Engineer: The surface our nanobody covers is a helical stretch, a loop and a bit of strand on an antibiotic biosynthesis monooxygenase from Halobacteriales.

The target is: MIVLNASIPIDPDSHETAVEAATELAERSREEDGVIDYRVALDIEDDATLRVFEQYEDDAAVQSHMGSDHFEAFQGRIPEFVAGDVELHRFDVSEKSRMM

The starting nanobody is: EVQLVESGGGLVQAGGSLRLFCAASGFTFSSYWMAWLRQAPGKRREWVAMISPNGGTLYADSVKDRFTISRDNAKNTVSLQMNSLKPEDTAIYFCAATLLGFRILNLGADHWGQGTQVTVSS

Here is the predicted structure of the unmutated complex.
Amino acid sequence: MIVLNASIPIDPDSHETAVEAATELAERSREEDGVIDYRVALDIEDDATLRVFEQYEDDAAVQSHMGSDHFEAFQGRIPEFVAGDVELHRFDVSEKSRMM
Amino acid sequence: EVQLVESGGGLVQAGGSLRLFCAASGFTFSSYWMAWLRQAPGKRREWVAMISPNGGTLYADSVKDRFTISRDNAKNTVSLQMNSLKPEDTAIYFCAATLLGFRILNLGADHWGQGTQVTVSS
């Protein structure tokens, strides 16, 4: 299983645009085979930062997502709302266990 | 071996035009975002224009409506048409390639060319 975490600093003047673009991305990404979950949130301590939480079955699912039309479309809109460096981290996960 | 080779740089008068070319080899060109970045003497590198695998284009505000990026997947080339050139466009222009387009916005890429000098005289 693979987990990706992203952070996207957003221009406050483009907040609505950023939320709209990220909402479309999350909805389309959850329809992909091998995407376990795909969620976007505003950081409660800094509502000018989008946090993206992504779970994939395997690397093939990650590669398929990276080549998708909705991911390309989202990347094309980032300049409309980005206010700093985008970060993306990958975690290779051996086990996911529900604790509650 | 990956190579990006820029050409078409030179000296041009203000208000003039120039076309840059980048020839790519050693990777699956059609799968990559291609971009032009530039660096003026004593300044930080900045992104100029980028083009998606599917042909979608993005421009920095400073060059919007003056510059046009295009790609030819059959020839593995990307070009930058630069019109209405200004002295502030003087820089070394770099061709770049990446699988993740947002890396260009962070001034990064998977592959880089050596750069070509553009000088705009007043």

How do they meet?

Analyst: Every structure and binding outcome here comes from computation rather than experiment. In the binder's CDR1, W33 rests on target Q75. In CDR2, S52 and N54 hydrogen-bond to target E72, and L58 lies over target G76. In CDR3, L100 and F102 share a nonpolar patch around target F71 and L88, while the backbones of G101 and F102 bond to target Q75. Binder L105 covers target I78 and P79, and binder N106 bonds to the backbone of target V86.

Engineer: Take the best design so far as the parent each time. Briefly, what does W33N do to binding?

Analyst: It is predicted to impair it. The broad tryptophan ring lies against target Q75, and with asparagine the binder has no reliable placement. A small polar amide probably cannot replace that surface.

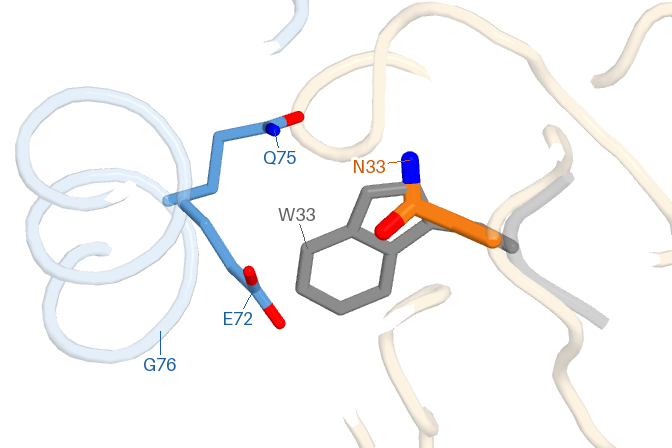
W33N beside target E72, Q75 and G76, with the old side chain gray, the new one orange and target residues blue. Throughout, dashed lines are the polar contacts of just the one model drawn; the text goes by what most predictions agree on, which may be fewer bonds.

Engineer: How would you describe the impact of N54D?

Analyst: Negative, by prediction. Asparagine can donate a hydrogen bond to target E72, whereas aspartate's side chain cannot and brings a like charge. Repulsion is plausible, though the variant's position is uncertain.

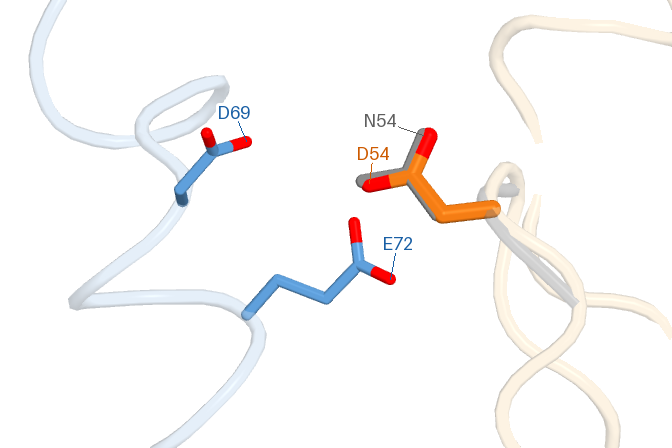
N54D laid onto the parent's pose, near target D69 and E72.

Engineer: Should L105E go into affinity maturation?

Analyst: No, it is expected to undermine binding. Leucine covers target I78 and P79, and no convincing arrangement emerges with glutamate. Burying a charge against those nonpolar side chains is probably costly.

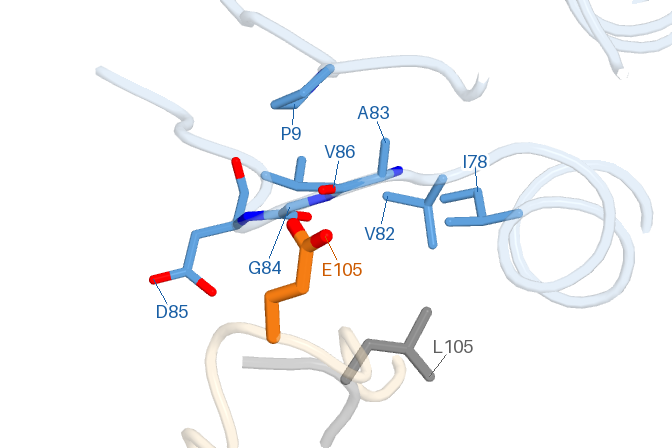
L105E overlaid on the parent's pose, near target I78, V82, D85 and V86.

Engineer: Does L58V show enhanced affinity over the parent?

Analyst: Yes, predicted affinity is enhanced. Valine keeps the contact with target G76 and adds target P79, which the binder's framework residue W47 now touches too. The shorter side chain may let this face settle closer to the helix. L58V joins the parent.

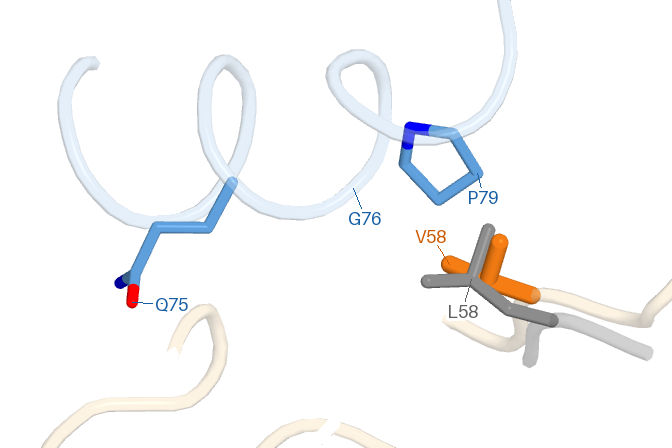
L58V with target Q75, G76 and P79.

Engineer: Assess whether N106R damages binding.

Analyst: It does, and modelled binding suffers badly. Asparagine sits against target D85 and V86 and bonds to the V86 backbone. Arginine might seem a good partner for the acidic D85, but it yields no dependable pose. It is probably too long to reproduce that close backbone bond.

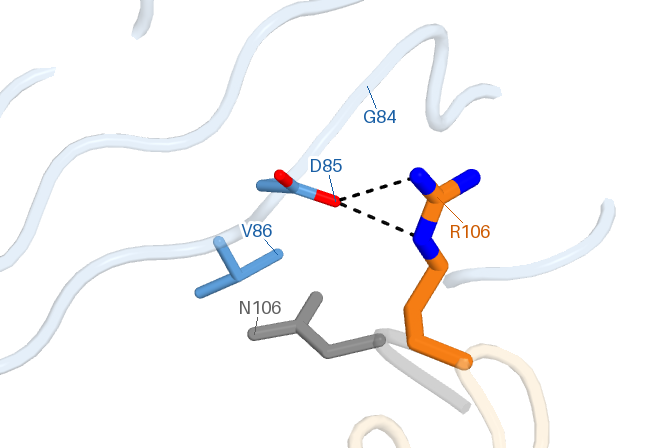
N106R by target G84, D85 and V86.

Engineer: In short, L105V and binding?

Analyst: It improves computed binding. Valine retains target I78 and P79 and also meets target V82. A compact side chain that branches near the backbone seems to suit this nonpolar cluster. The parent now carries L58V+L105V.

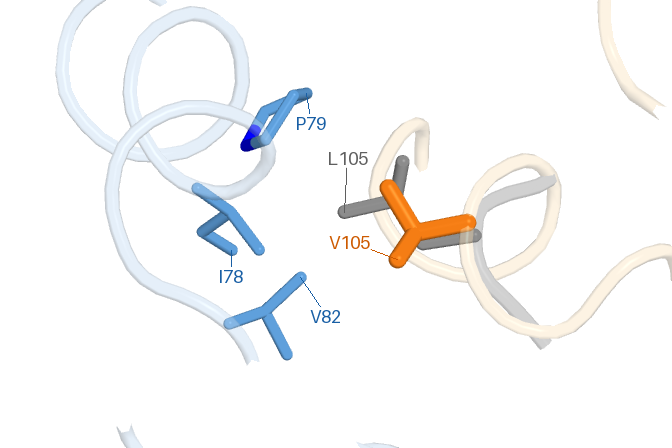
L105V among target I78, P79 and V82.

Engineer: What impact would you expect from N54S?

Analyst: Positive, according to the prediction. Asparagine bonds to target D69 and E72 and presses against E72. Serine gives up the D69 bond and that packing, but still holds E72 through both side chain and backbone. A small hydroxyl may fit the carboxylate with less strain, although the contacts alone don't explain the gain. N54S is carried forward.

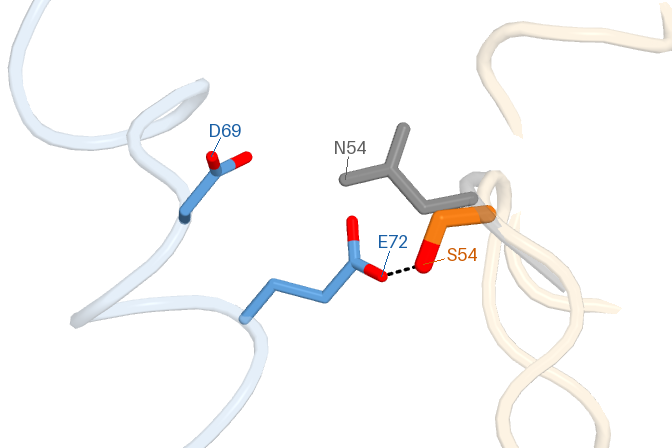
N54S next to target D69 and E72.

Engineer: Does S52E+P53Y belong in the maturation round?

Analyst: No, it is predicted to undermine binding severely. Binder S52 bonds to target E72, and binder P53 leans on the same residue. The variant has no trustworthy placement. Glutamate could repel E72, and tyrosine could crowd it or reshape CDR2, but the blame can't be divided between them.

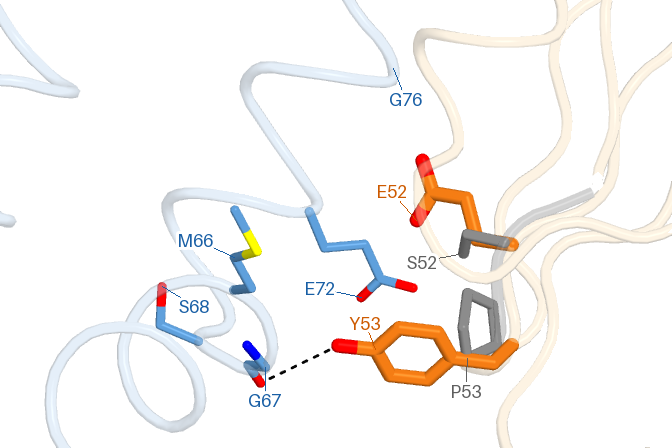
S52E+P53Y near target M66, G67, S68, E72 and G76.

Engineer: Is affinity higher with M50G+S52Y than in the parent?

Analyst: No, computed affinity is greatly diminished. Binder M50 only grazes target P79, and glycine there makes no lasting contact. Tyrosine at 52 lies against target E72 and G76 but lacks serine's hydrogen bond to E72. The lost bond, a gap left by methionine, or both could be responsible.

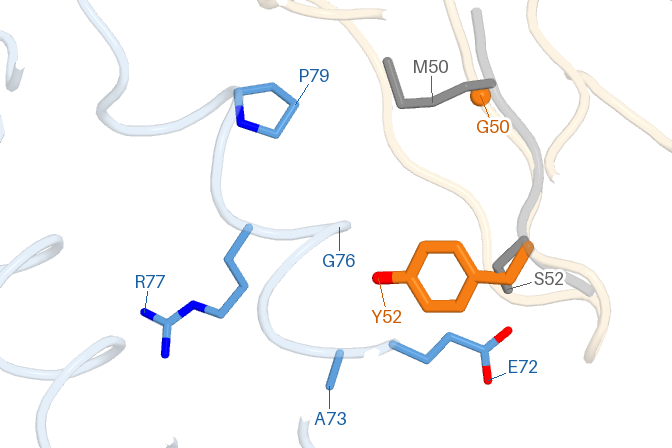
M50G+S52Y with target E72, G76 and P79.

Engineer: Does G101A harm binding?

Analyst: It doesn't; predicted binding is stable. Alanine keeps the backbone bond to target Q75 and adds packing there, while binder M50 settles against target P79. However, the backbone bonds from binder S54 to target E72 and from binder F102 to target Q75 disappear. Gains and losses seem to cancel, and the parent keeps glycine.

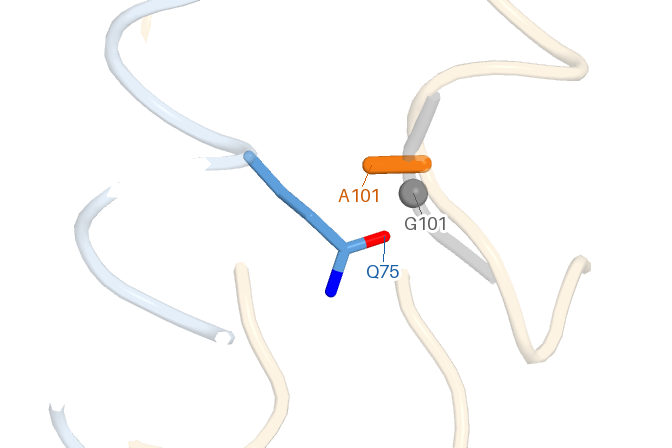
G101A against target Q75.

Engineer: Briefly, what about W33N on the current parent?

Analyst: It sharply impairs modelled binding. Tryptophan now spans target E72, Q75 and G76, and asparagine again leaves the pose unresolved. Glycine exposes a flat spot on a helix, which a large ring probably covers much better than a short amide.

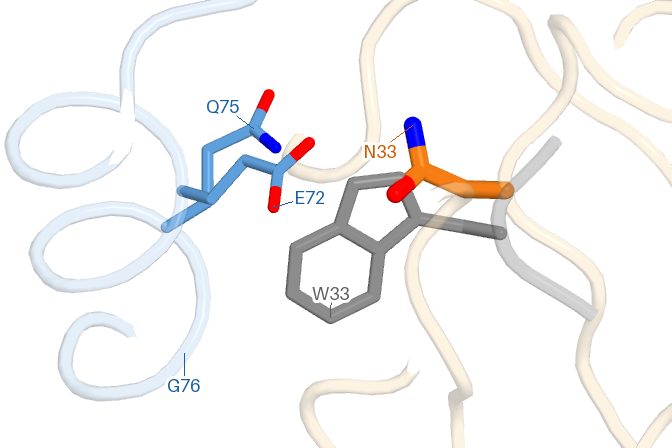
W33N facing target E72, Q75 and G76.

Engineer: How would you rate the effect of S54Y?

Analyst: Strongly negative in the prediction. Tyrosine touches target E72, but serine's side-chain and backbone bonds to it are gone. Tyrosine has a hydroxyl too, yet the ring presumably holds it too far out to do the same job.

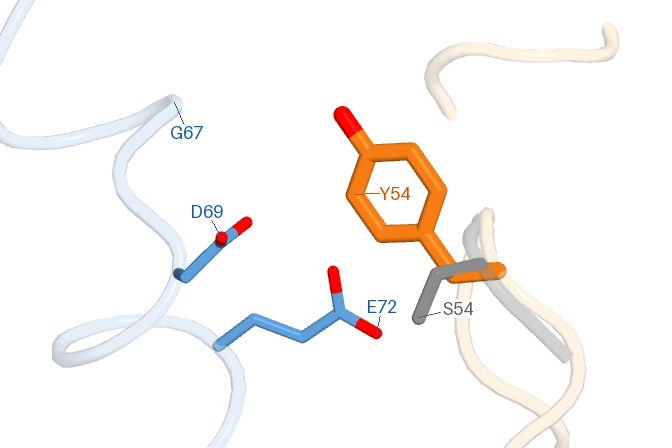
S54Y near target G67, D69 and E72.

Engineer: Should L100W be carried into maturation?

Analyst: No, it is expected to weaken binding greatly. Leucine touches target M66 and F71, and tryptophan extends that to target L88. Elsewhere, binder S54 loses its backbone bond to target E72, and binder F102 leaves target I78. The bulkier ring may shift the whole binder, gaining locally at the expense of the wider fit.

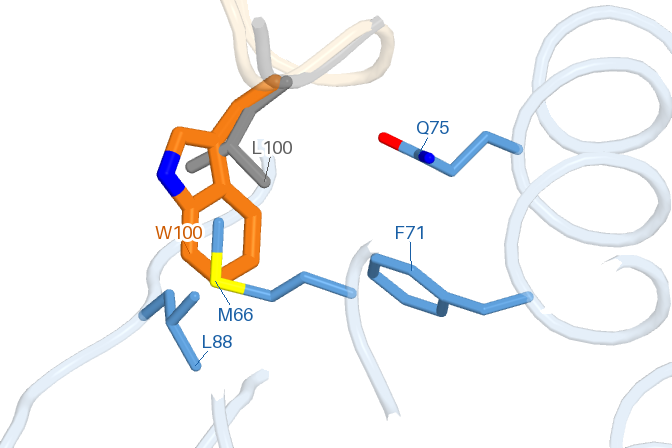
L100W with target M66, F71, Q75 and L88.

Engineer: Does W33Y bind more tightly than the parent?

Analyst: No, predicted affinity is much lower. Tyrosine still touches target E72 and Q75, and even hydrogen-bonds to Q75. But neither it nor binder V58 reaches target G76. Covering that part of the helix appears to matter more than adding a polar bond.

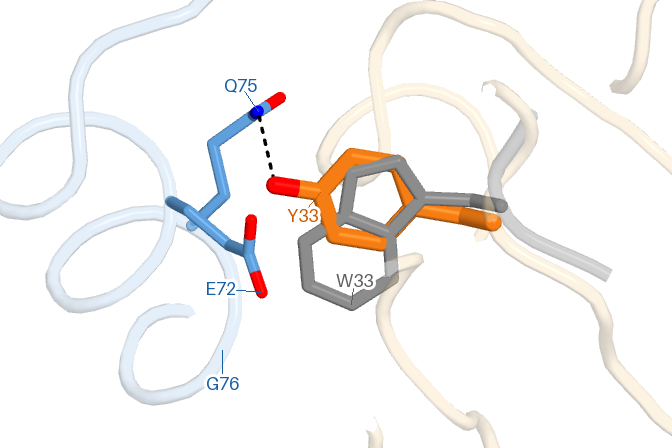
W33Y alongside target E72, Q75 and G76.

Engineer: Assess whether S54K+V105K damages binding.

Analyst: It does; computed binding suffers heavily, and no credible pose remains. Despite its favorable charge, lysine may be too long to replace serine's bonds to target E72. At binder position 105 it brings charge where valine meets target I78, P79 and V82. Either mutation could account for the loss.

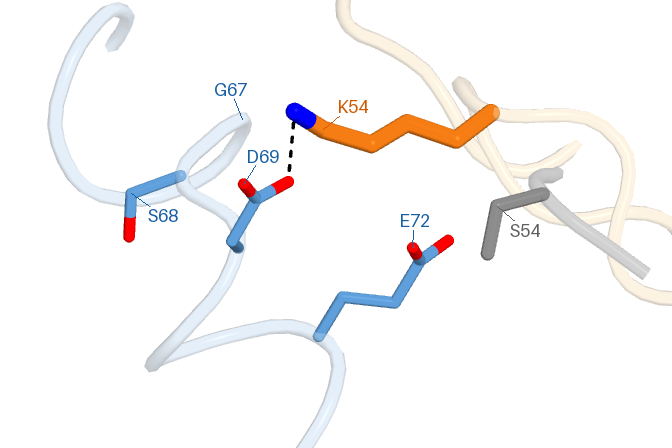
S54K near target G67, S68, D69 and E72.

Engineer: N106T and binding?

Analyst: It impairs predicted binding. Threonine stays against target D85 but misses the backbone of target V86, probably because it is shorter than asparagine. Binder M50 gains contact with target P79, yet CDR3 loosens: L100 comes off target M66, and F102 off target F71 and L88. The asparagine bond may help hold that loop in place.

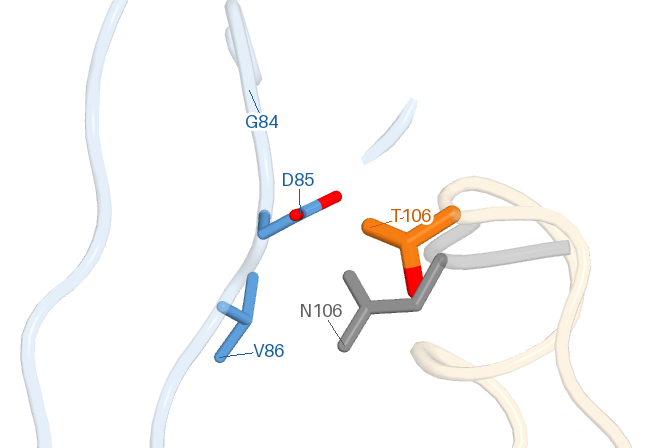
N106T beside target G84, D85 and V86.

Engineer: How would you describe the impact of V105I?

Analyst: Negligible, as modelled. Isoleucine keeps target P79 and V82 while losing target I78. Like valine, it is nonpolar and branches near the backbone, which may be what this position needs. Valine stays in the parent.

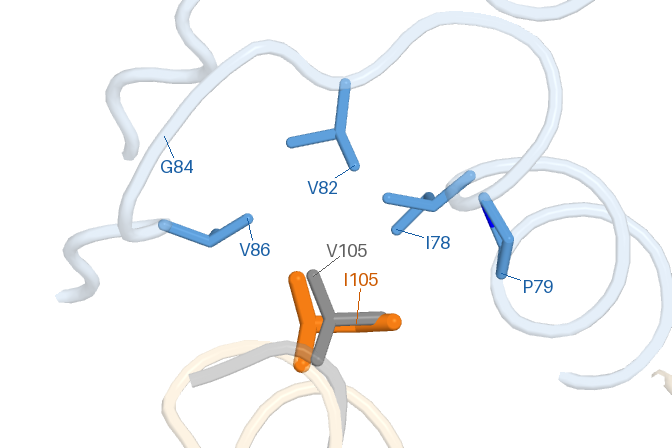
V105I amid target I78, P79, V82 and V86.

Engineer: Is G101F one to take into maturation?

Analyst: No, it is predicted to undermine binding badly. Phenylalanine preserves the backbone bond to target Q75 and adds contact with target Q75, I78 and P79. Its binder neighbor F102, though, loses both its bond and its packing with target Q75, along with target L88. The new ring seems to displace a useful one.

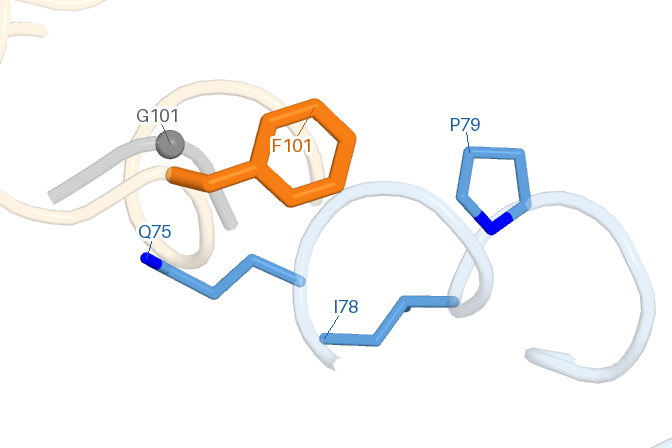
G101F with target Q75, I78 and P79.

Engineer: Does M50W+G101A show enhanced affinity over the parent?

Analyst: Yes, computed affinity is enhanced, and both mutations are kept. Tryptophan rests on target P79, which methionine only brushed, and alanine adds packing to its backbone bond with target Q75. Binder F102 gains target F74 but gives up target L88 and its Q75 bond, while binder V105 leaves target P79. Since G101A alone makes little difference, the gain likely comes from M50W, by itself or in concert with alanine.

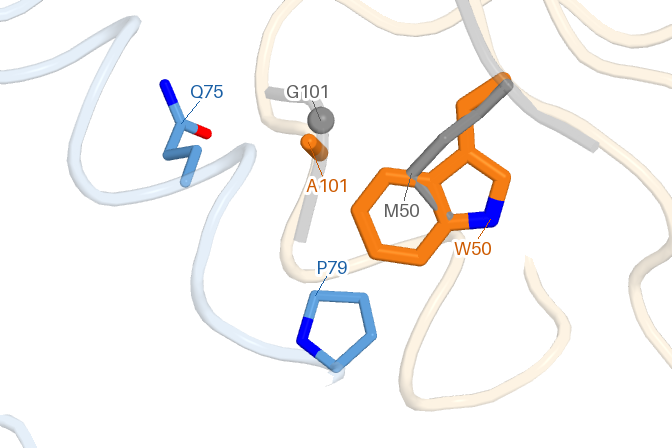
M50W+G101A by target Q75 and P79.

Engineer: Which design comes out best overall?

Analyst: The one carrying M50W+N54S+L58V+G101A+L105V. It is predicted to bind far better than the start, and its interface is modelled with confidence.

Its sequence is: EVQLVESGGGLVQAGGSLRLFCAASGFTFSSYWMAWLRQAPGKRREWVAWISPSGGTVYADSVKDRFTISRDNAKNTVSLQMNSLKPEDTAIYFCAATLLAFRIVNLGADHWGQGTQVTVSS

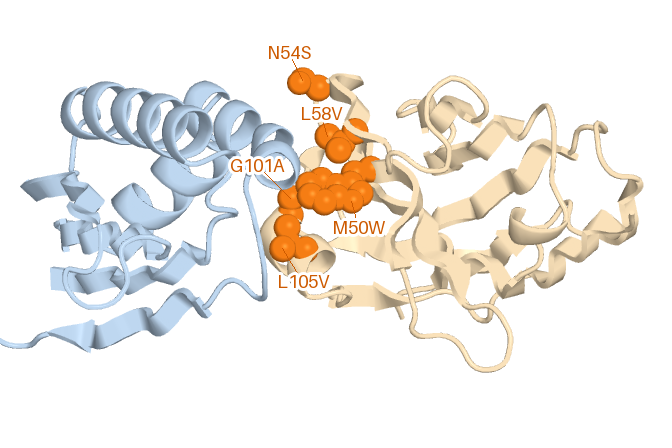
The whole final complex, with the target pale blue, the binder pale orange and the side chains that differ from the start as orange spheres.

Engineer: So what does this target want from a binder?

Analyst: The predictions favor close nonpolar cover of the helix, with short polar side chains at either side. On the binder, that means tryptophan at 33 across target E72, Q75 and G76, and W47, W50 and a compact V58 around target P79. In CDR3, they favor leucine at 100 and phenylalanine at 102 around target F71, glycine or alanine at 101 with its backbone bonded to target Q75, and valine or isoleucine at 105 by target V82. Serines at 52 and 54 hold target E72, and asparagine at 106 holds the backbone of target V86.

They argue against charge at binder positions 54, 105 and 106, a smaller side chain at 33, and large rings at 54, 100 and 101. Extra bulk looks useful where it fills a gap, and costly where it displaces existing hydrogen bonds or a neighbor's packing.